The target is a catalase from Bacillota, possibly a single domain of it. Its site is a helical surface, approached here by a 76-residue minibinder. All structures and effects on binding are computed, not measured.

Target sequence: MNLLQKTIKHFCLITRHKWVVFKLCCKVGEVKRGLLHDLSKYSWTEFSESVKYYNGTRSPIRECKEKNGYSKAWLHHKGRNKHHTEYWYDTNAPEPTPIMPYEYVAEMLCDKMAAGIIYQGKKWTKEYELSYWLKEKDKVLVNPKIKDLVTECMTQVAEKGINAVYTKKNFKELYKKYCS

Starting binder sequence: DEELAEIAVALLVLLGDQDPDLPFDEKVASLHRRAASPGASLEARGAAQMFAIMRALDPEMYERVREAYERRRRRQ

Predicted structure:
């Protein structure tokens, strides 16, 4: 795959992902978060690395980390995107994993769902995100209340599908239940 | 679908040129011009990008937004 092909494919991938996130964010009443989602992915710092490490089978950030030990794109991204759990921890703080604000939890849930839909394509099922999350949750450094919230959200999707779960009312109720 | 179209119309009205008589295509063009201006808000830039993305990736939704916008414009 030449450089031009990588550029086009990466641009299309992040753009398709952003469109799905926007639609989900609108469903849950977080229009502004959807408009602003992942704008930093189009910056030279993040875009140029992701094109270089694009291979079509997994995240360019993951590829870069495995080849170089770290990713400048990731460091830039997590420092500017509050919907990532890695934005919110400080190992030197008395409370190292504070509860994320609601709008960023909602965006995170939309982001996780969109990523699954895009990556799985035709293979996606309503049970997929719960299955994926259960494998990963013990590796994630985030407030335990947020872990429980995500687990319940994905359990509800596995039972009722996205449309019944991704609503403003249900997201507000989930946050109140776990993070009040 | 109808809720998404109404949200998109609201964004267009809020962030585009305030002339209530502009046809849809001119209103969208005004949003892009405002988003390209120095000092444009992140919301304006995000909305312009989103209209471009919607036109490219979901033309059926783009047409639903056009129809909803034109209904609103005629009622005014």
């Amino acid at each position: 795959m030449n450089l031009l092909q990588k550029t086009i494919k990466h641009f299309c991938l992040i753009t398709r992902h952003k469109w799905v996130v926007f639609k989900l964010c609108c469903k849950v009443g977080e229009v502004k978060r959807g408009l602003l989602h992942d704008l930093s992915k189009y910056s030279w710092t993040e875009f140029s690395e992701s094109v270089k490490y694009y291979n079509g089978t997994r995240s360019p950030i993951r590829e870069c980390k495995e080849k170089n030990g770290y990713s400048k794109a990731w460091l830039h991204h997590k420092g500017r995107n509050k919907h990532h759990t890695e934005y919110w921890y400080d190992t030197n703080a008395p409370e190292p994993t504070p509860i994320m604000p609601y709008e960023y939890v909602a965006e995170m849930l939309c982001d996780k769902m969109a990523a699954g839909i895009i990556y799985q394509g035709k293979k996606w099922t309503k049970e997929y995100e719960l299955s994926y999350w259960l494998k990963e949750k013990d590796k994630v450094l985030v407030n335990p209340k947020i872990k429980d919230l995500v687990t319940e959200c994905m359990t509800q999707v596995a039972e009722k599908g996205i449309n019944a779960v991704y609503t403003k009312k249900n997201f507000k109720e989930l946050y109140k239940k776990y993070c009040s | 679908d109808e809720e998404l179209a109404e949200i998109a119309v609201a964004l267009l009205v809020l962030l585009g040129d305030q002339d209530p008589d502009l046809p849809f295509d001119e209103k969208v063009a005004s949003l892009h011009r405002r988003a390209a201006s120095p000092g444009a808000s992140l919301e304006a830039r995000g909305a312009a990008q989103m209209f471009a993305i919607m036109r490219a990736l979901d033309p059926e939704m783009y047409e639903r937004v056009r129809e909803a916008y034109e209904r609103r414009r005629r009622r005014q």

The site mixes nonpolar target residues, including W19, F22, C26, V31, L35, L36 and L39, with the basic R16, K18, K23 and K32. The starting binder meets it through helices 1 and 3 and is the initial running best. Each step makes its substitutions in the running best binder.

The L4Q substitution is predicted to severely compromise affinity for the target. On helix 1, L4 lies against target F22, K23 and C26, whereas the glutamine variant cannot be placed with confidence. A polar amide is probably a poor partner for this largely greasy patch. L4 stays.

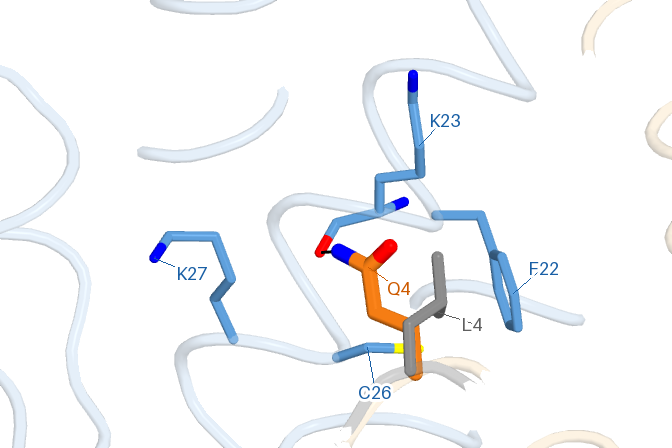
L4Q is shown beside target F22, K23, C26 and K27, with the old side chain gray, the new one orange and the target residues blue. Here and below, any dashes link polar atoms that lie close in one sampled model; a bond that most other predictions lack is treated as absent in the text.

G46A with Q49E is a large predicted loss for binding. On helix 3, alanine rests on target L35, which glycine only grazes, but glutamate all but gives up glutamine's contact with target K18, despite the complementary charge. Binder L42 gains target L36 and L39, while binder E43 stops packing against target K32. Either substitution could be responsible, and both are dropped.

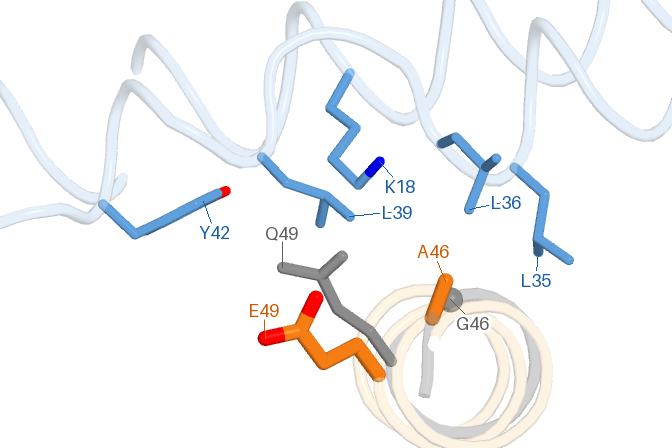
G46A and Q49E are shown with target K18, L35, L36, L39 and Y42.

With R55G, modelled binding comes out weaker than for the running best. Neither residue holds a lasting contact with the target, so the interface offers no explanation. Glycine may destabilize helix 3 by freeing its backbone. R55 is retained.

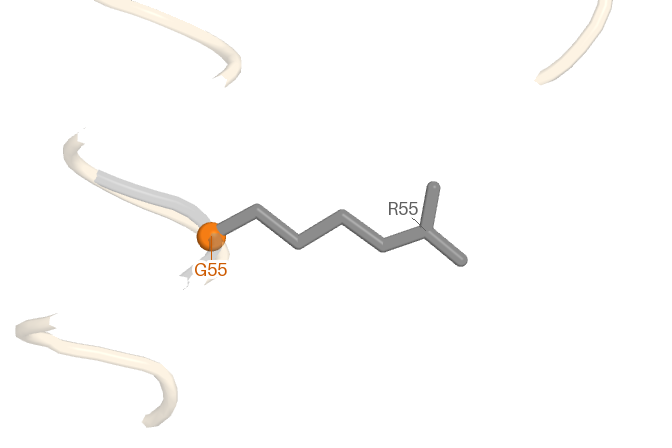
R55G is shown with no target residue near enough to draw.

The predicted outcome for G46Y with L57V, compared with the running best, is a heavy loss. Beforehand, binder G46 skims target L35, and binder L57 covers target T15, R16 and W19. The variant has no reliable placement. Tyrosine may crowd the interface, or the shorter valine may leave a gap, and neither is kept.

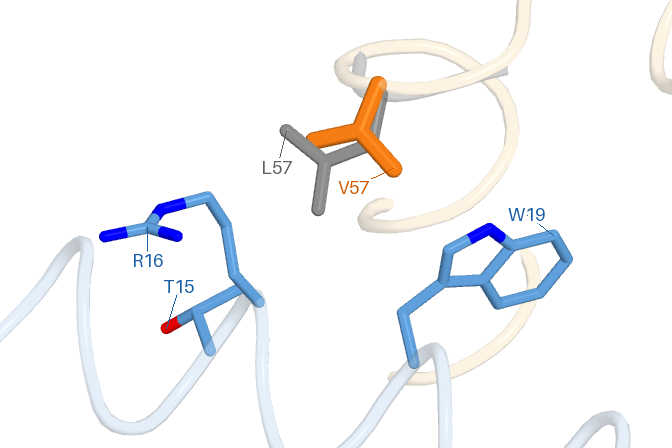
L57V is overlaid on the earlier design's pose, near target T15, R16 and W19.

For I53T with L57F, the computed interface is much worse than that of the running best. Threonine keeps isoleucine's contacts with target T15 and W19 but loses K18, while phenylalanine trades target W19 for C12. Binder Q49 reaches target Y42 and binder D58 hydrogen-bonds to target W19, evidently without compensating. Thinner nonpolar cover around the tryptophan is a plausible cause. The pair is discarded.

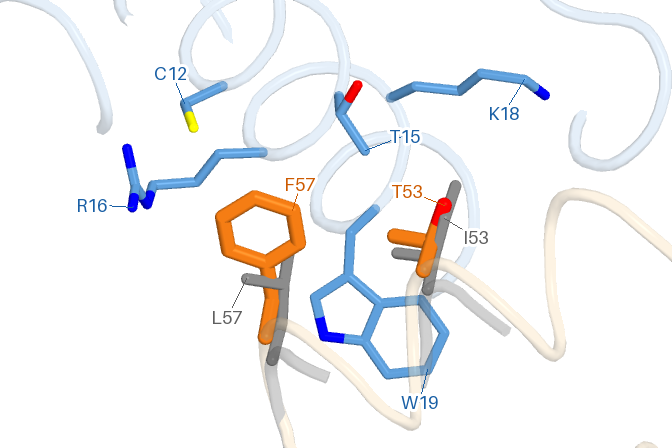
I53T and L57F appear with target C12, T15, R16, K18 and W19.

The M50I substitution boosts predicted affinity for the target. In the middle of helix 3, isoleucine keeps methionine's contacts with target W19, F22 and L35 but leaves K18, which now hydrogen-bonds to binder Q49. Binder L42 also picks up target L36. A stiffer, branched side chain may fit this hydrophobic patch with less flexibility to surrender. This becomes the running best.

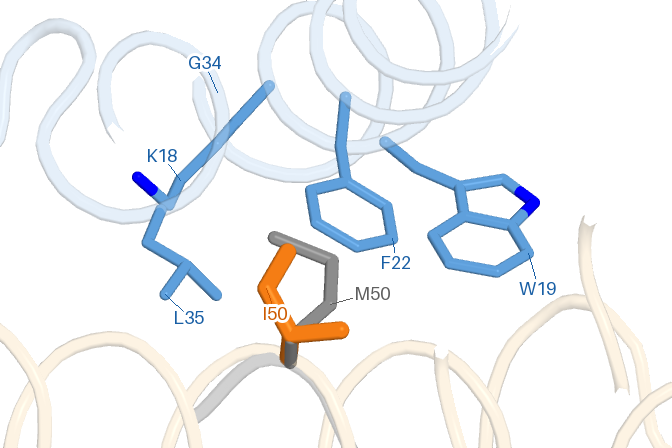
M50I is shown among target K18, W19, F22, G34 and L35.

L15Y with R74A is a predicted gain for binding. The positions lie on helices 1 and 4, and neither steadily touches the target before or after. Binder L42 even loses its packing against target L36, so the contacts do not account for the gain. Both substitutions carry forward, their separate contributions unknown.

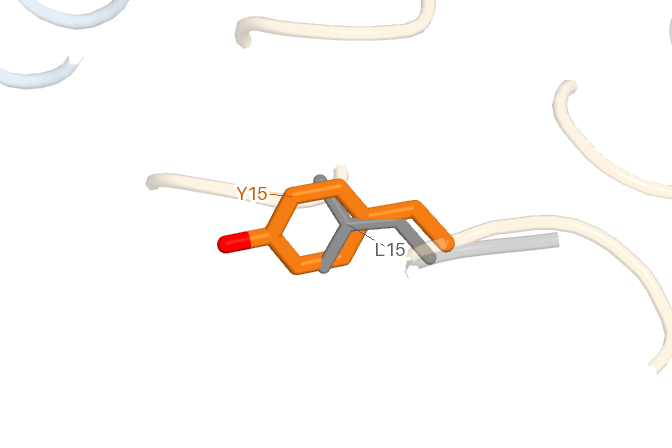
L15Y appears with no target residue in drawing range.

With L42Q, computed binding comes out far weaker than for the running best. This helix 3 leucine only brushes target L36, and glutamine finds no stable partner. The binder shifts, however, breaking its E43 salt bridge to target K32 and its L57 contact with target W19. The leucine may help seat the helix despite its light contact, and it stays.

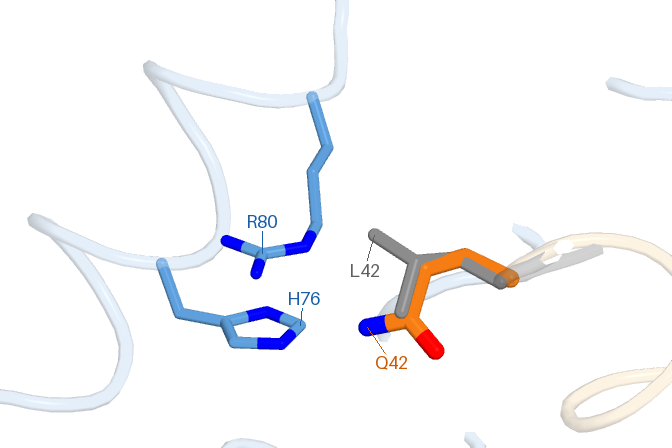
L42Q is shown with target H76 and R80, the old binder overlaid on the new pose.

Against the running best, the expected binding outcome for G46Q is a large loss. Where glycine scarcely reaches target L35, glutamine touches target L35, L36 and L39 and hydrogen-bonds to K18. Binder L42 gains packing too, and binder D58 forms a salt bridge with target K23. Yet binder Q49 loses its hold on target K18, and binder E43 its packing on target K32. The new contacts appear to displace more useful ones, and G46 remains.

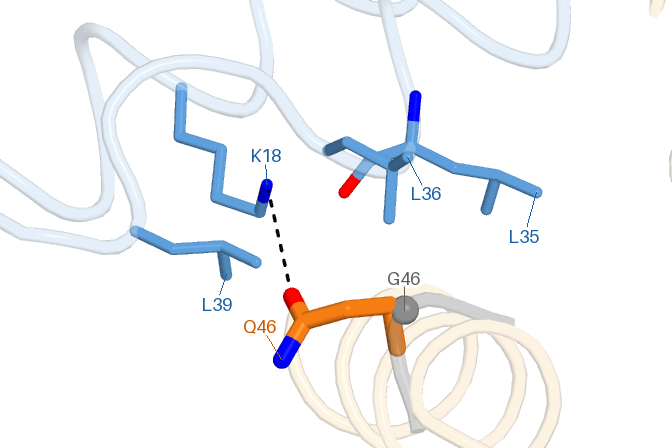
G46Q is drawn with target K18, L35, L36 and L39.

The modelled interface for Q49Y with D58V falls far below that of the running best. Binder Q49 had packed against and hydrogen-bonded to target K18, and loop residue D58 had leaned on target W19. No dependable pose emerges afterward. Replacing the amide with a bulky ring may forfeit that hydrogen bond, though the loop substitution could also matter. Both are set aside.

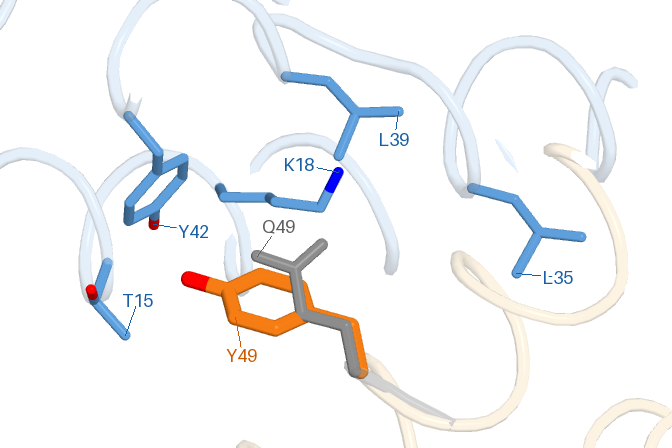
Q49Y is overlaid on the earlier design's pose, with target T15, K18, L35, L39 and Y42.

Together, L11V and M61L are predicted to boost affinity for the target. On helix 1, the smaller valine keeps target L35 but releases F22 and V31. On helix 4, leucine reaches target W19, where methionine had no steady contact. Binder L42 gains target L39 and binder I50 gains target K18, while binder L57 and D58 lose target T15 and W19, respectively. A more hydrophobic rim around the tryptophan may explain the gain, though neither substitution is tested alone. Both join the running best.

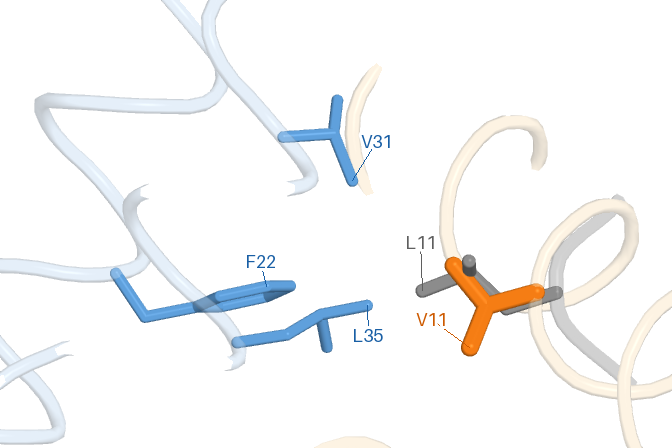
L11V is shown beside target F22, V31 and L35.

L57Y with L61W is a steep loss for computed binding. Binder position 57 leaves target R16 and W19 for T15, while position 61 stays on target W19 and binder D58 returns to it. Farther away, binder L4, L42 and E43 lose target K23, L39 and L36, respectively. The larger rings may wedge the surfaces apart. Both leucines are retained.

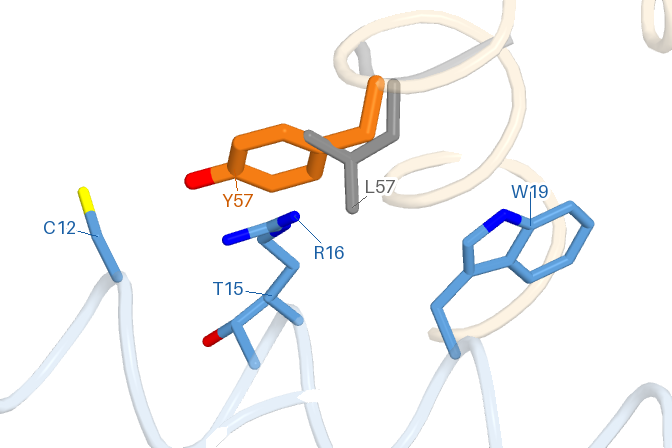
L57Y appears with target C12, T15, R16 and W19.

With G46S, predicted binding comes out weaker than for the running best. Glycine lightly touches target L35 and L39, whereas serine presses on L35 and hydrogen-bonds to its backbone. Binder D58 regains target W19, but binder V11 loses target L35, and target K18 loses its hydrogen bond to binder Q49 and its contact with binder I50. As with glutamine, adding a side chain here seems to unsettle the neighbors. Glycine is kept.

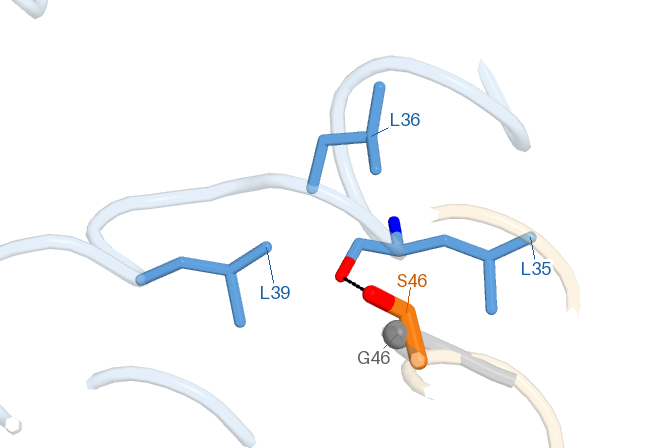
G46S is drawn with target L35, L36 and L39.

The modelled outcome for Y15I with I50M, relative to the running best, is a major loss. The binder adopts a different pose. Its position 15 goes from grazing target L35 to lying against L36, and its position 50 abandons target K18, W19, F22 and L35 for Y42. The reversion probably contributes, but methionine supported the original pose in the starting design, so it may not act alone. Neither substitution carries forward.

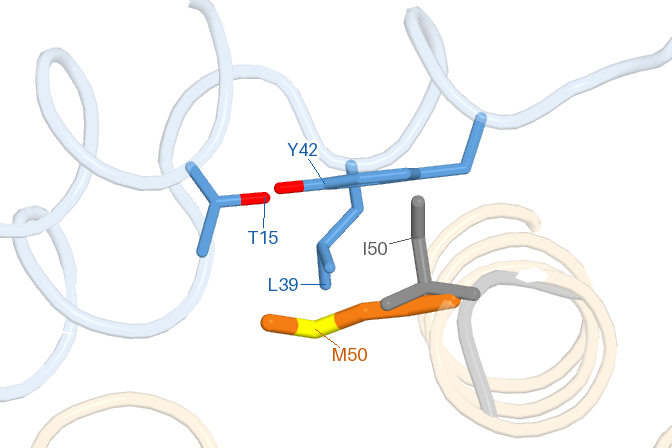
I50M is shown with target T15, L39 and Y42, the old binder overlaid on the new pose.

For M54H, the interface is expected to be much worse than that of the running best. Histidine on helix 3 still touches target W19, as methionine does, but binder L42 loses target L39 and binder Q49 loses its hydrogen bond to target K18. A rigid, polar ring probably conforms to the tryptophan less well than a flexible, nonpolar chain. M54 stays.

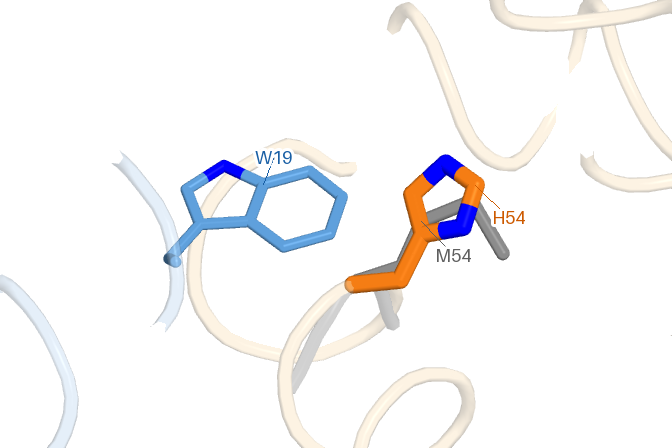
M54H is shown next to target W19.

The best design overall carries L11V, L15Y, M50I, M61L and R74A. It is predicted to bind far better than the start, with a confidently modelled interface.

Final binder sequence: DEELAEIAVAVLVLYGDQDPDLPFDEKVASLHRRAASPGASLEARGAAQIFAIMRALDPELYERVREAYERRRARQ

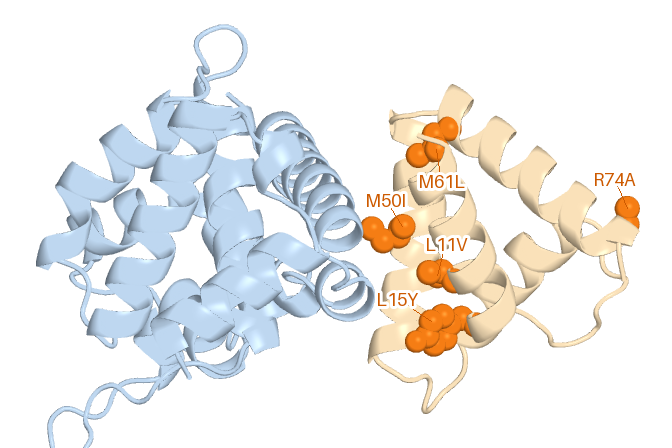
The whole final complex shows the target in pale blue and the binder in pale orange, with side chains that differ from the start as orange spheres.

The predictions favor a binder that surrounds target W19 with medium-sized nonpolar side chains: I50, I53, M54, L57 and L61. At binder position 50, which also meets target F22 and L35, isoleucine is preferred to methionine. Binder L4, I7 and V11 extend the hydrophobic face over target C26, V31 and L35, while binder L42 and E43 meet target L39, L36 and K32. Binder Q49 supplies an amide for hydrogen bonding to target K18, and binder position 46 fares best as glycine.

The predictions disfavor polar replacements at binder positions 4, 42 and 54, glycine at 55, and added bulk at 46, even when it brings a new hydrogen bond. Aromatic rings at 49, 57 and 61 also look unpromising, though that evidence comes only from paired substitutions.